# Side-chain replacements in a minibinder against RfaH

The target was the transcription antitermination protein RfaH from Desulforhabdus: MRNWYCIYVKRGHEDAVSTKLTDLQQIEVLNPKIRRKKFLRSKWRDVQEPLFPSYIFCKLEPERHFHLVRYTRGVRRLVGNRAGVPYEVPMDIIDFMEDHMRDGFIVFDQPKLQAGDKVRVQDGPFLGLDGEVLFEMKPNERVMVLLTNLELHARVELPRQLVAKI

The starting design was a 63-residue minibinder: MKEKYLKILRFSASLELPLPKNAEEYKEYLKERAEIYGIENPDELIEELVEAFKDFKEWEKKQ

A model of the two together, with the target as the first chain:
Amino acid sequence: MRNWYCIYVKRGHEDAVSTKLTDLQQIEVLNPKIRRKKFLRSKWRDVQEPLFPSYIFCKLEPERHFHLVRYTRGVRRLVGNRAGVPYEVPMDIIDFMEDHMRDGFIVFDQPKLQAGDKVRVQDGPFLGLDGEVLFEMKPNERVMVLLTNLELHARVELPRQLVAKI
Amino acid sequence: MKEKYLKILRFSASLELPLPKNAEEYKEYLKERAEIYGIENPDELIEELVEAFKDFKEWEKKQ
């Protein structure tokens, strides 16, 4: 019987190990990543990272797969107790990842923004300013906000993830 | 919805390696994960996890 296990890998080797296990051994692998925007050096930049750094997930049959996975280059160990017995990953954690994965990235649910919603900017040059939603330019990605500070009646396009409903 | 994100943080915290050097590093790691996961008001859970970390390190010294 196959169950999900968590694999501890060398930092930065998540992709390489996932590819090896998938391609060479036909093992089902989850290598969940997140994508977020950060304001760095005057630009909004995409930053990608593993949801759980140094960890990937594999659906394994113990007798067939445990030794194979343990000796795959880049694998440090299967996550388990101190006696080295691997833990099964709770299925609700696996279900969460699969339910929220879009094109290989985990997308956390955000409240849907509507015209007229009061929002606060969470990062960037307008950090801490309040505004009002005009419309979503691209659903869940970009939103047009009217900054409502008396000195700033400016319309600005912001990443959805950087505004919070208040 | 909030419970799903708290469950993800708790699972992340259950991953043992690589271990932070101390409770302060662990707390900063948990804060960063909570921000990334969009968890509102994570402080109580973070303090519980940090205290569990301290208790584990004390237990480990006795072994």
């Amino acid at each position: 019987m196959r169950n999900w296990y968590c694999i501890y890998v060398k930092r930065g080797h998540e992709d390489a190990v996932s590819t090896k296990l998938t391609d060479l051994q036909q093992i089902e692998v989850l290598n969940p990543k997140i994508r977020r925007k950060k304001f760095l050096r005057s630009k909004w930049r995409d930053v990608q990272e593993p949801l759980f750094p140094s960890y990937i997930f594999c659906k394994l049959e113990p007798e067939r797969h445990f030794h194979l996975v343990r000796y795959t280059r880049g694998v440090r160990r299967l996550v388990g107790n101190r006696a080295g017995v691997p833990y099964e990953v709770p299925m609700d954690i696996i279900d969460f990842m699969e339910d929220h994965m879009r094109d290989g990235f985990i997308v956390f649910d955000q409240p849907k923004l509507q015209a007229g919603d009061k929002v606060r900017v969470q990062d960037g040059p307008f950090l801490g300013l309040d505004g009002e939603v005009l419309f979503e330019m691209k659903p869940n990605e970009r939103v047009m906000v009217l900054l409502t500070n008396l000195e700033l009646h400016a319309r600005v396009e912001l990443p959805r993830q950087l505004v919070a409903k208040i | 919805m909030k419970e799903k994100y708290l469950k993800i943080l708790r699972f992340s915290a259950s991953l043992e390696l690589p271990l932070p050097k101390n409770a302060e590093e662990y707390k900063e790691y948990l804060k960063e994960r909570a921000e990334i996961y969009g968890i509102e008001n994570p402080d109580e859970l973070i303090e519980e996890l940090v205290e569990a970390f301290k208790d584990f390190k004390e237990w480990e010294k006795k072994q």

The target site combined helical residues, including Ile93, Phe96 and His100, strand residues such as Tyr8, Ile34 and Tyr55, and loop residues including Leu51, Phe52 and Phe108. All structures and effects on binding were computed, not measured. Each variant was compared with the working design, the best so far. Initially this was the starting sequence, which could not be placed reliably on the target.

## 1. K4I+I8V+F11I

K4I+I8V+F11I came out behind in the prediction. These replacements put β-branched side chains along the binder's first helix, but neither version had a dependable pose, so contacts could not explain the difference.

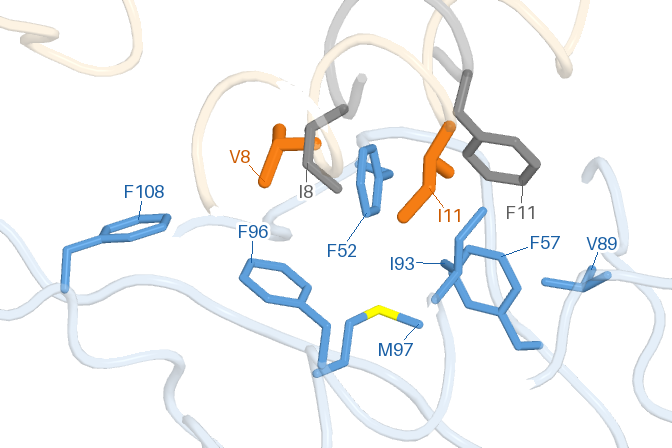
Close-up of F11I and I8V near target Phe52, Phe57 and Phe96, with old side chains gray, new ones orange and target residues blue. Throughout, dashed lines are the polar contacts of just the one model drawn; only those that persist from model to model count as bonds in the text.

## 2. I36V

I36V raised computed binding sharply and entered the working design. The complex now had a defined pose, with Val36 in the binder's second helix resting against target Ile34 and Arg36. The shorter side chain may have fitted better, although no reliable earlier pose existed for comparison.

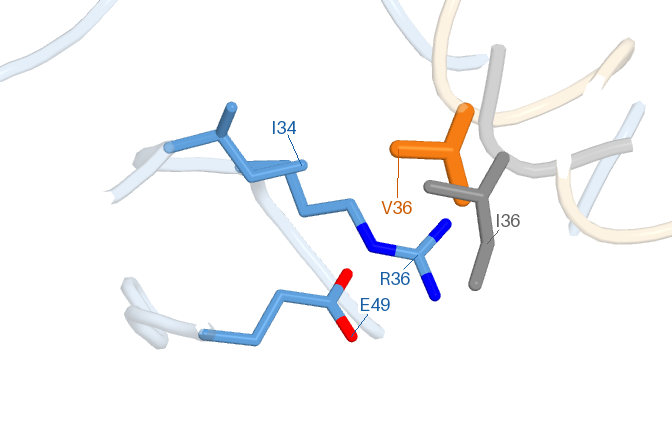
Close-up of I36V with target Ile34, Arg36 and Glu49.

## 3. L19E

L19E was a much poorer predicted binder. In a binder loop, Leu19 had lain against target Tyr8, whereas glutamate found no lasting partner in this model.

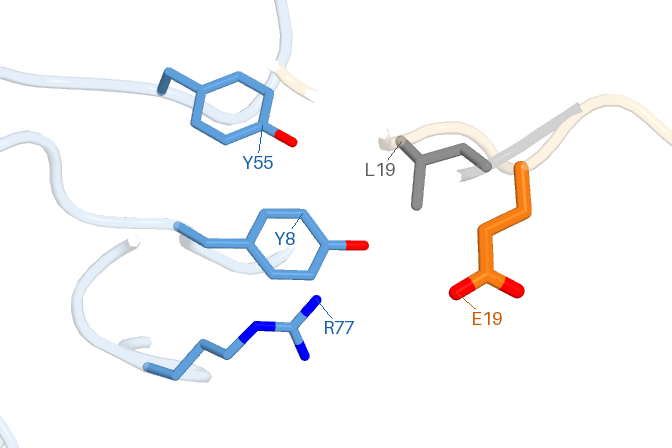
Close-up of L19E with target Tyr8, Tyr55 and Arg77.

## 4. K4R+R33Y

With K4R+R33Y, computed binding fell steeply and the pose became uncertain. Binder Lys4 had touched target Phe96 and His100. Binder Arg33, in the second helix, had formed a salt bridge with target Glu49, hydrogen-bonded to the Leu51 backbone and leaned on Pro53. Tyrosine could not supply that charge, but the replacements were not separated.

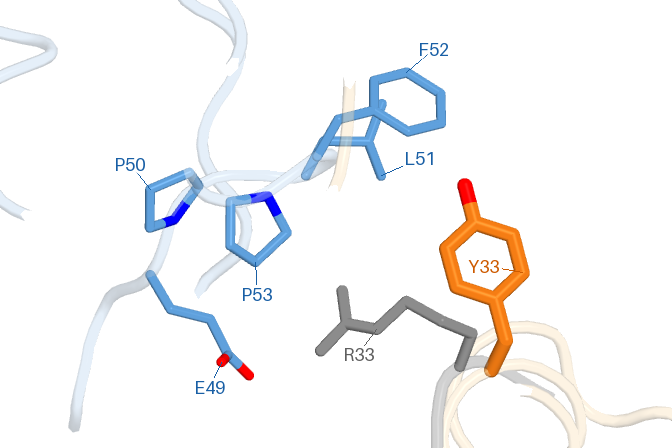
Close-up of R33Y, laid onto the earlier pose, with target Glu49, Leu51 and Pro53.

## 5. G38K

G38K came out far behind in the prediction, with no trustworthy placement. Gly38, in the loop after the binder's second helix, had made no persistent target contact, so lost contacts did not account for the result.

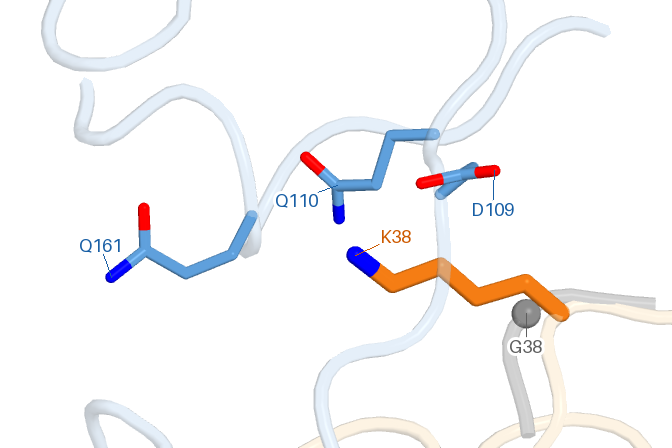
Close-up of G38K, laid onto the earlier pose, with target Asp109, Gln110 and Gln161.

## 6. I8K+E40N

I8K+E40N was a far poorer predicted binder and lacked a settled pose. Binder Ile8 had nestled against target Phe52 and Phe96, while binder loop residue Glu40 only grazed target Lys165. A charge on that aromatic surface was the likelier cause, though it was not tested alone.

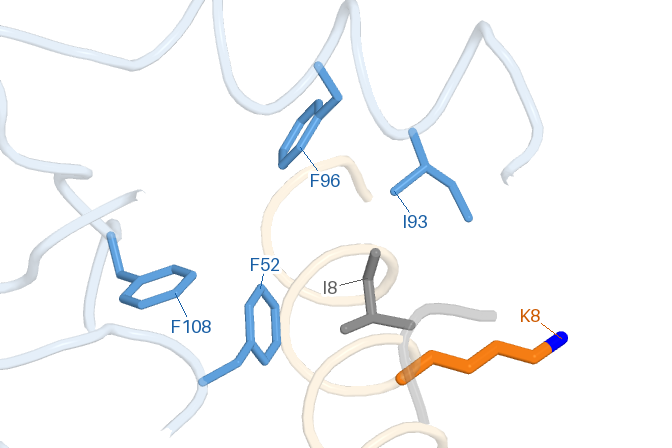
Close-up of I8K with target Phe52, Ile93, Phe96 and Phe108.

## 7. Y5Q+I8L

Y5Q+I8L came out ahead in the prediction and was carried forward. Binder Tyr5 had contacted target Phe96 and Phe108 and hydrogen-bonded to the Asp109 backbone; glutamine retained only Phe108. Binder Leu8 kept Phe96 and exchanged Phe52 for Phe108.

Elsewhere, binder Met1 reached target Asp109 and binder Phe11 reached target Pro90, while binder Leu15 left target Phe52. The first helix seemed to have reseated, with neither replacement individually creditable.

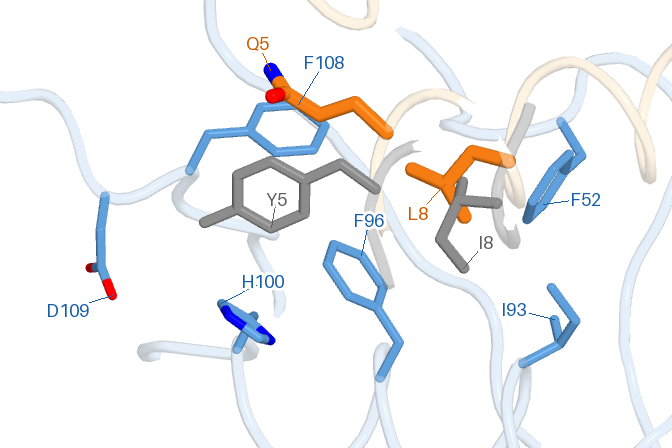
Close-up of I8L and Y5Q with target Phe52, Phe96, Phe108 and Asp109.

## 8. L19E

L19E, applied to the updated working design, left computed binding essentially unchanged and was not kept. Like leucine, the glutamate lay against target Tyr8, adding a hydrogen bond to it and a salt bridge with target Arg77. These may have offset the loss of a hydrophobic side chain, as they had not formed in design 3.

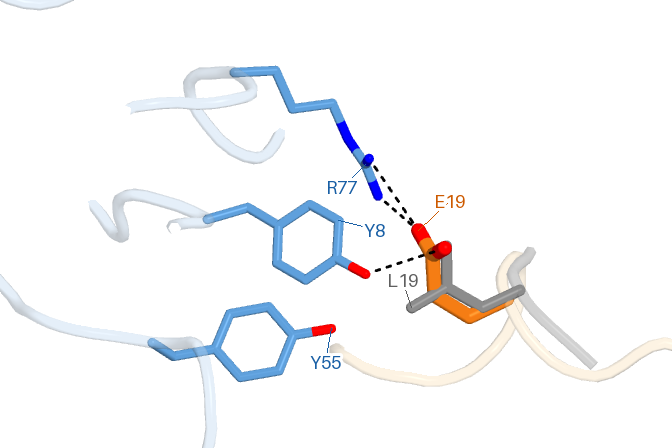
Close-up of L19E with target Tyr8, Tyr55 and Arg77.

## 9. M1H+Q5N+L8E

Computed binding dropped heavily with M1H+Q5N+L8E, and no reliable pose remained. Binder Met1, Gln5 and Leu8 had all met target Phe108, with Leu8 also covering Phe96 and Met1 touching His100 and Asp109. More polar or shorter side chains probably suited this aromatic patch poorly.

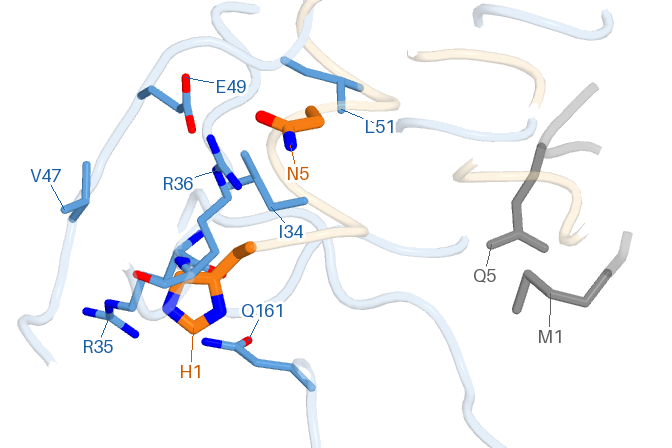
Close-up of M1H and Q5N, laid onto the earlier pose, with target Ile34, Arg36, Glu49 and Leu51.

## 10. R33N

R33N alone made a much poorer predicted binder, without a credible placement. Short, neutral asparagine presumably could not reproduce arginine's reach to target Glu49, the Leu51 backbone and Pro53. This suggested that losing Arg33 had also mattered in design 4.

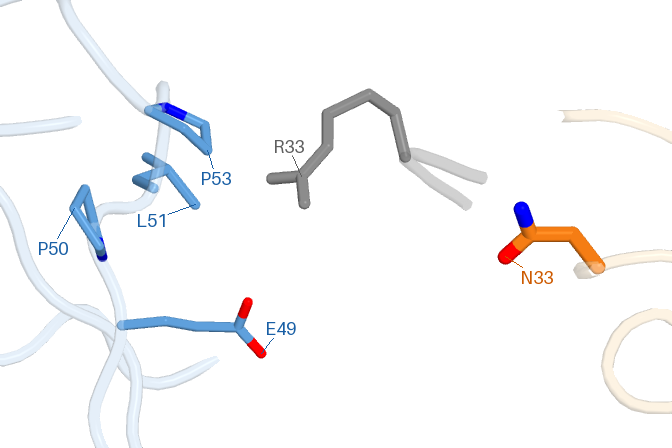
Close-up of R33N, laid onto the earlier pose, with target Glu49, Leu51 and Pro53.

## 11. L15D+E35D

L15D+E35D fell far behind in the prediction and left the pose unresolved. Leu15, late in the binder's first helix, had sat against target Cys6, Tyr55 and Val79, with its backbone hydrogen-bonded to Tyr55. Aspartate there would probably be costly to bury. The other replacement preserved the negative charge of binder Glu35, which had lain near target Asp123.

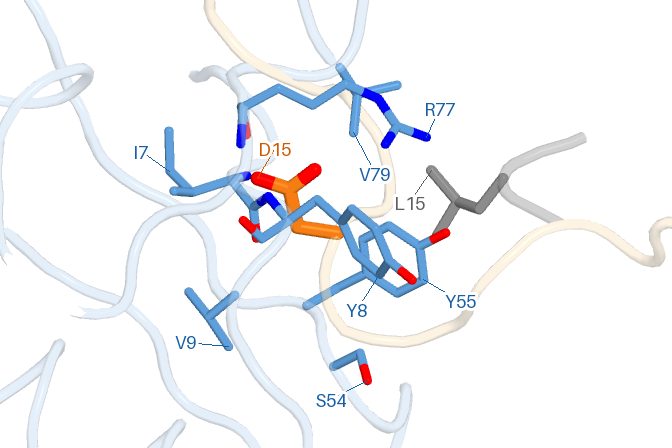
Close-up of L15D, laid onto the earlier pose, with target Tyr8, Tyr55 and Val79.

## 12. L15A+Y37F+E40S

L15A+Y37F+E40S lowered computed binding greatly. Binder Ala15 merely brushed target Val79. Binder Phe37 kept tyrosine's packing against target Leu51, Phe52 and Phe108 but lacked the hydroxyl to bond with the Leu51 backbone. Binder Ser40 lost glutamate's contact with target Ala164, and binder Arg33 parted from target Glu49 and Pro53. Any of these losses could have contributed.

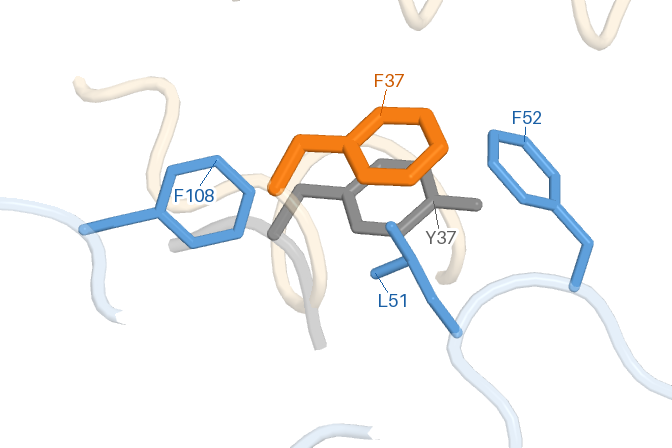
Close-up of Y37F with target Leu51, Phe52 and Phe108.

## 13. F11L+L19K

F11L+L19K was a far poorer predicted binder. Binder Phe11 had spanned target Phe52, Phe57, Val89, Pro90 and Ile93; leucine reached only the phenylalanines, apparently underfilling the pocket. Binder Lys19 lost leucine's hold on target Tyr8. Although binder Leu8 gained target Phe52 and Met97, binder Arg33, Tyr37 and Trp59 lost their links to target Glu49, Phe108 and Arg82, respectively.

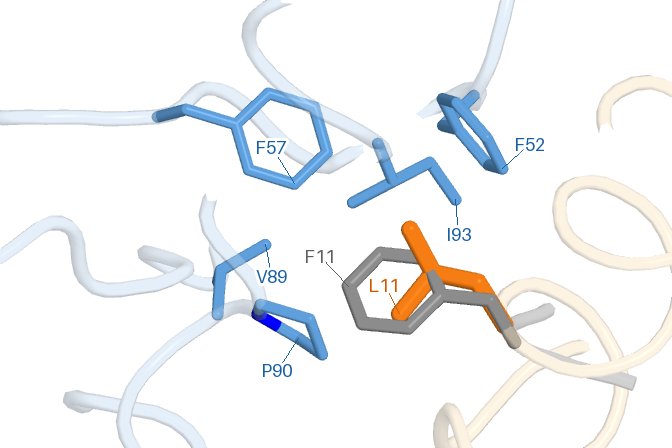
Close-up of F11L with target Phe52, Phe57, Val89, Pro90 and Ile93.

## 14. K4E+S12A+G38K

Computed binding went up with K4E+S12A+G38K, which became the working design. In the binder's first helix, Glu4 and Ala12 preserved their predecessors' contacts with target Phe96 and Phe52, respectively. Binder Lys38, unlike glycine, lay against target Phe108 and hydrogen-bonded to the Gln161 backbone. Those contacts may have helped, as may alanine's helix preference, but G38K alone had fared badly in design 5, so its value probably depended on the surrounding sequence.

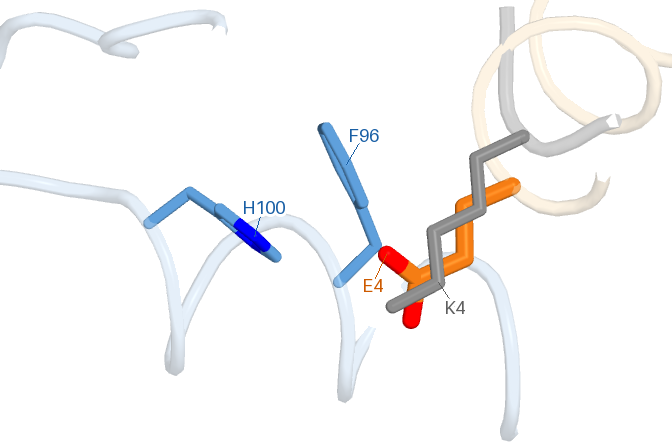
Close-up of K4E with target Phe96 and His100.

## 15. M1H+L15Y+W59F

M1H+L15Y+W59F came out far behind in the prediction. Binder Met1 had contacted target Phe96, His100, Phe108 and Asp109, whereas histidine only skimmed Asp109. Binder Tyr15 retained leucine's packing partners but lost the backbone hydrogen bond to target Tyr55. In the binder's third helix, Phe59 gave up tryptophan's contact with target Arg82. The individual costs remained unknown.

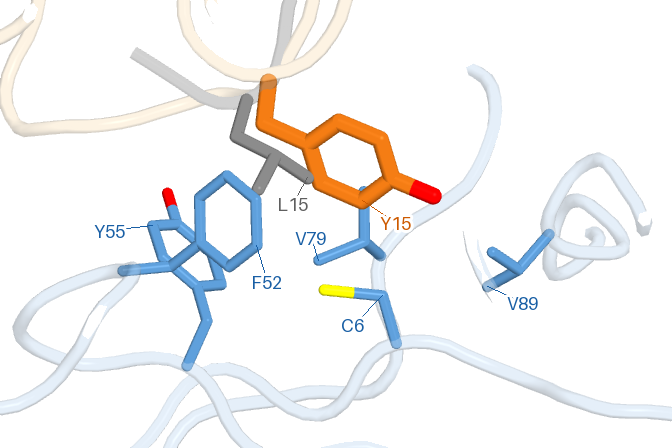
Close-up of L15Y with target Cys6, Tyr55 and Val79.

## 16. L15V

L15V sent computed binding down sharply. Valine kept the packing and backbone hydrogen bond with target Tyr55 but no longer reached Cys6 or Val79. Binder Leu8 gained target Phe52, while binder Met1 lost target Asp109. Hydrophobicity alone appeared insufficient at position 15 without leucine's length and shape.

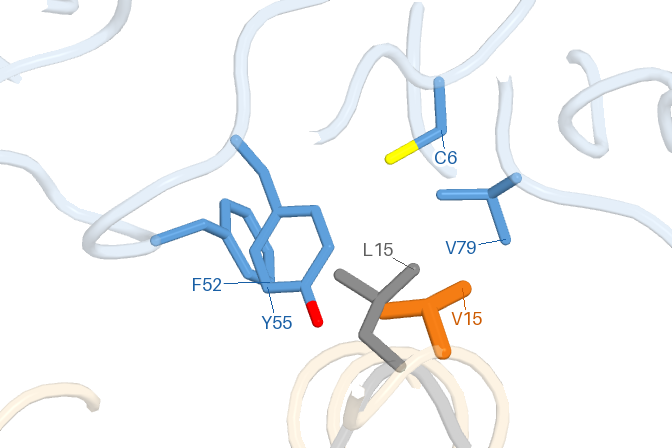
Close-up of L15V with target Cys6, Phe52, Tyr55 and Val79.

## The final design and the target's preferences

Design 14 was the best overall, carrying K4E+Y5Q+I8L+S12A+I36V+G38K. It was a far better predicted binder than the start and had a confidently modelled interface.

Its sequence was: MKEEQLKLLRFAASLELPLPKNAEEYKEYLKERAEVYKIENPDELIEELVEAFKDFKEWEKKQ

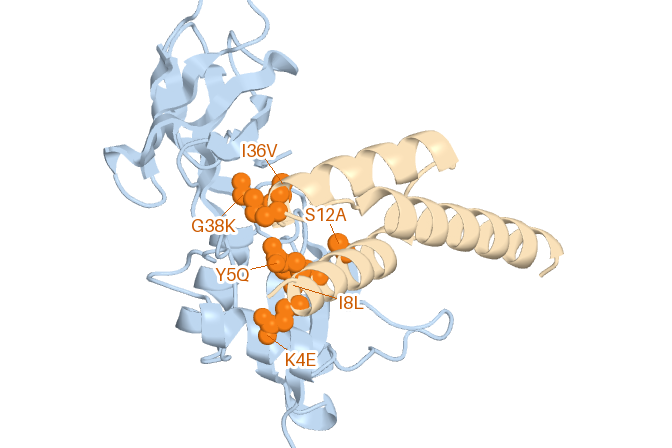
The final complex, with the target pale blue, the binder pale orange and side chains differing from the start as orange spheres.

The predictions favored a hydrophobic face on the binder's first helix. Met1 and Leu8 covered target Phe96 and Phe108, the large ring of Phe11 occupied the pocket around target Phe52 and Phe57, and Leu15 fitted against target Cys6, Tyr55 and Val79. On the second helix, they favored compact valine at position 36, long, charged arginine at 33 and tyrosine at 37, the latter pair hydrogen-bonding to the target's Leu51 backbone. At the periphery, binder Lys7 paired with target Asp92, and binder Trp59 and Glu60 engaged target Arg82.

The predictions disfavored shortening Leu15 or exchanging Arg33 for a neutral residue. Charges at binder positions 8 and 15, histidine at 1 and a smaller residue at 11 also appeared worth avoiding, although these were tested only in combinations. Glutamate at 19 and lysine at 38 were tolerated only in designs where they found partners on the target.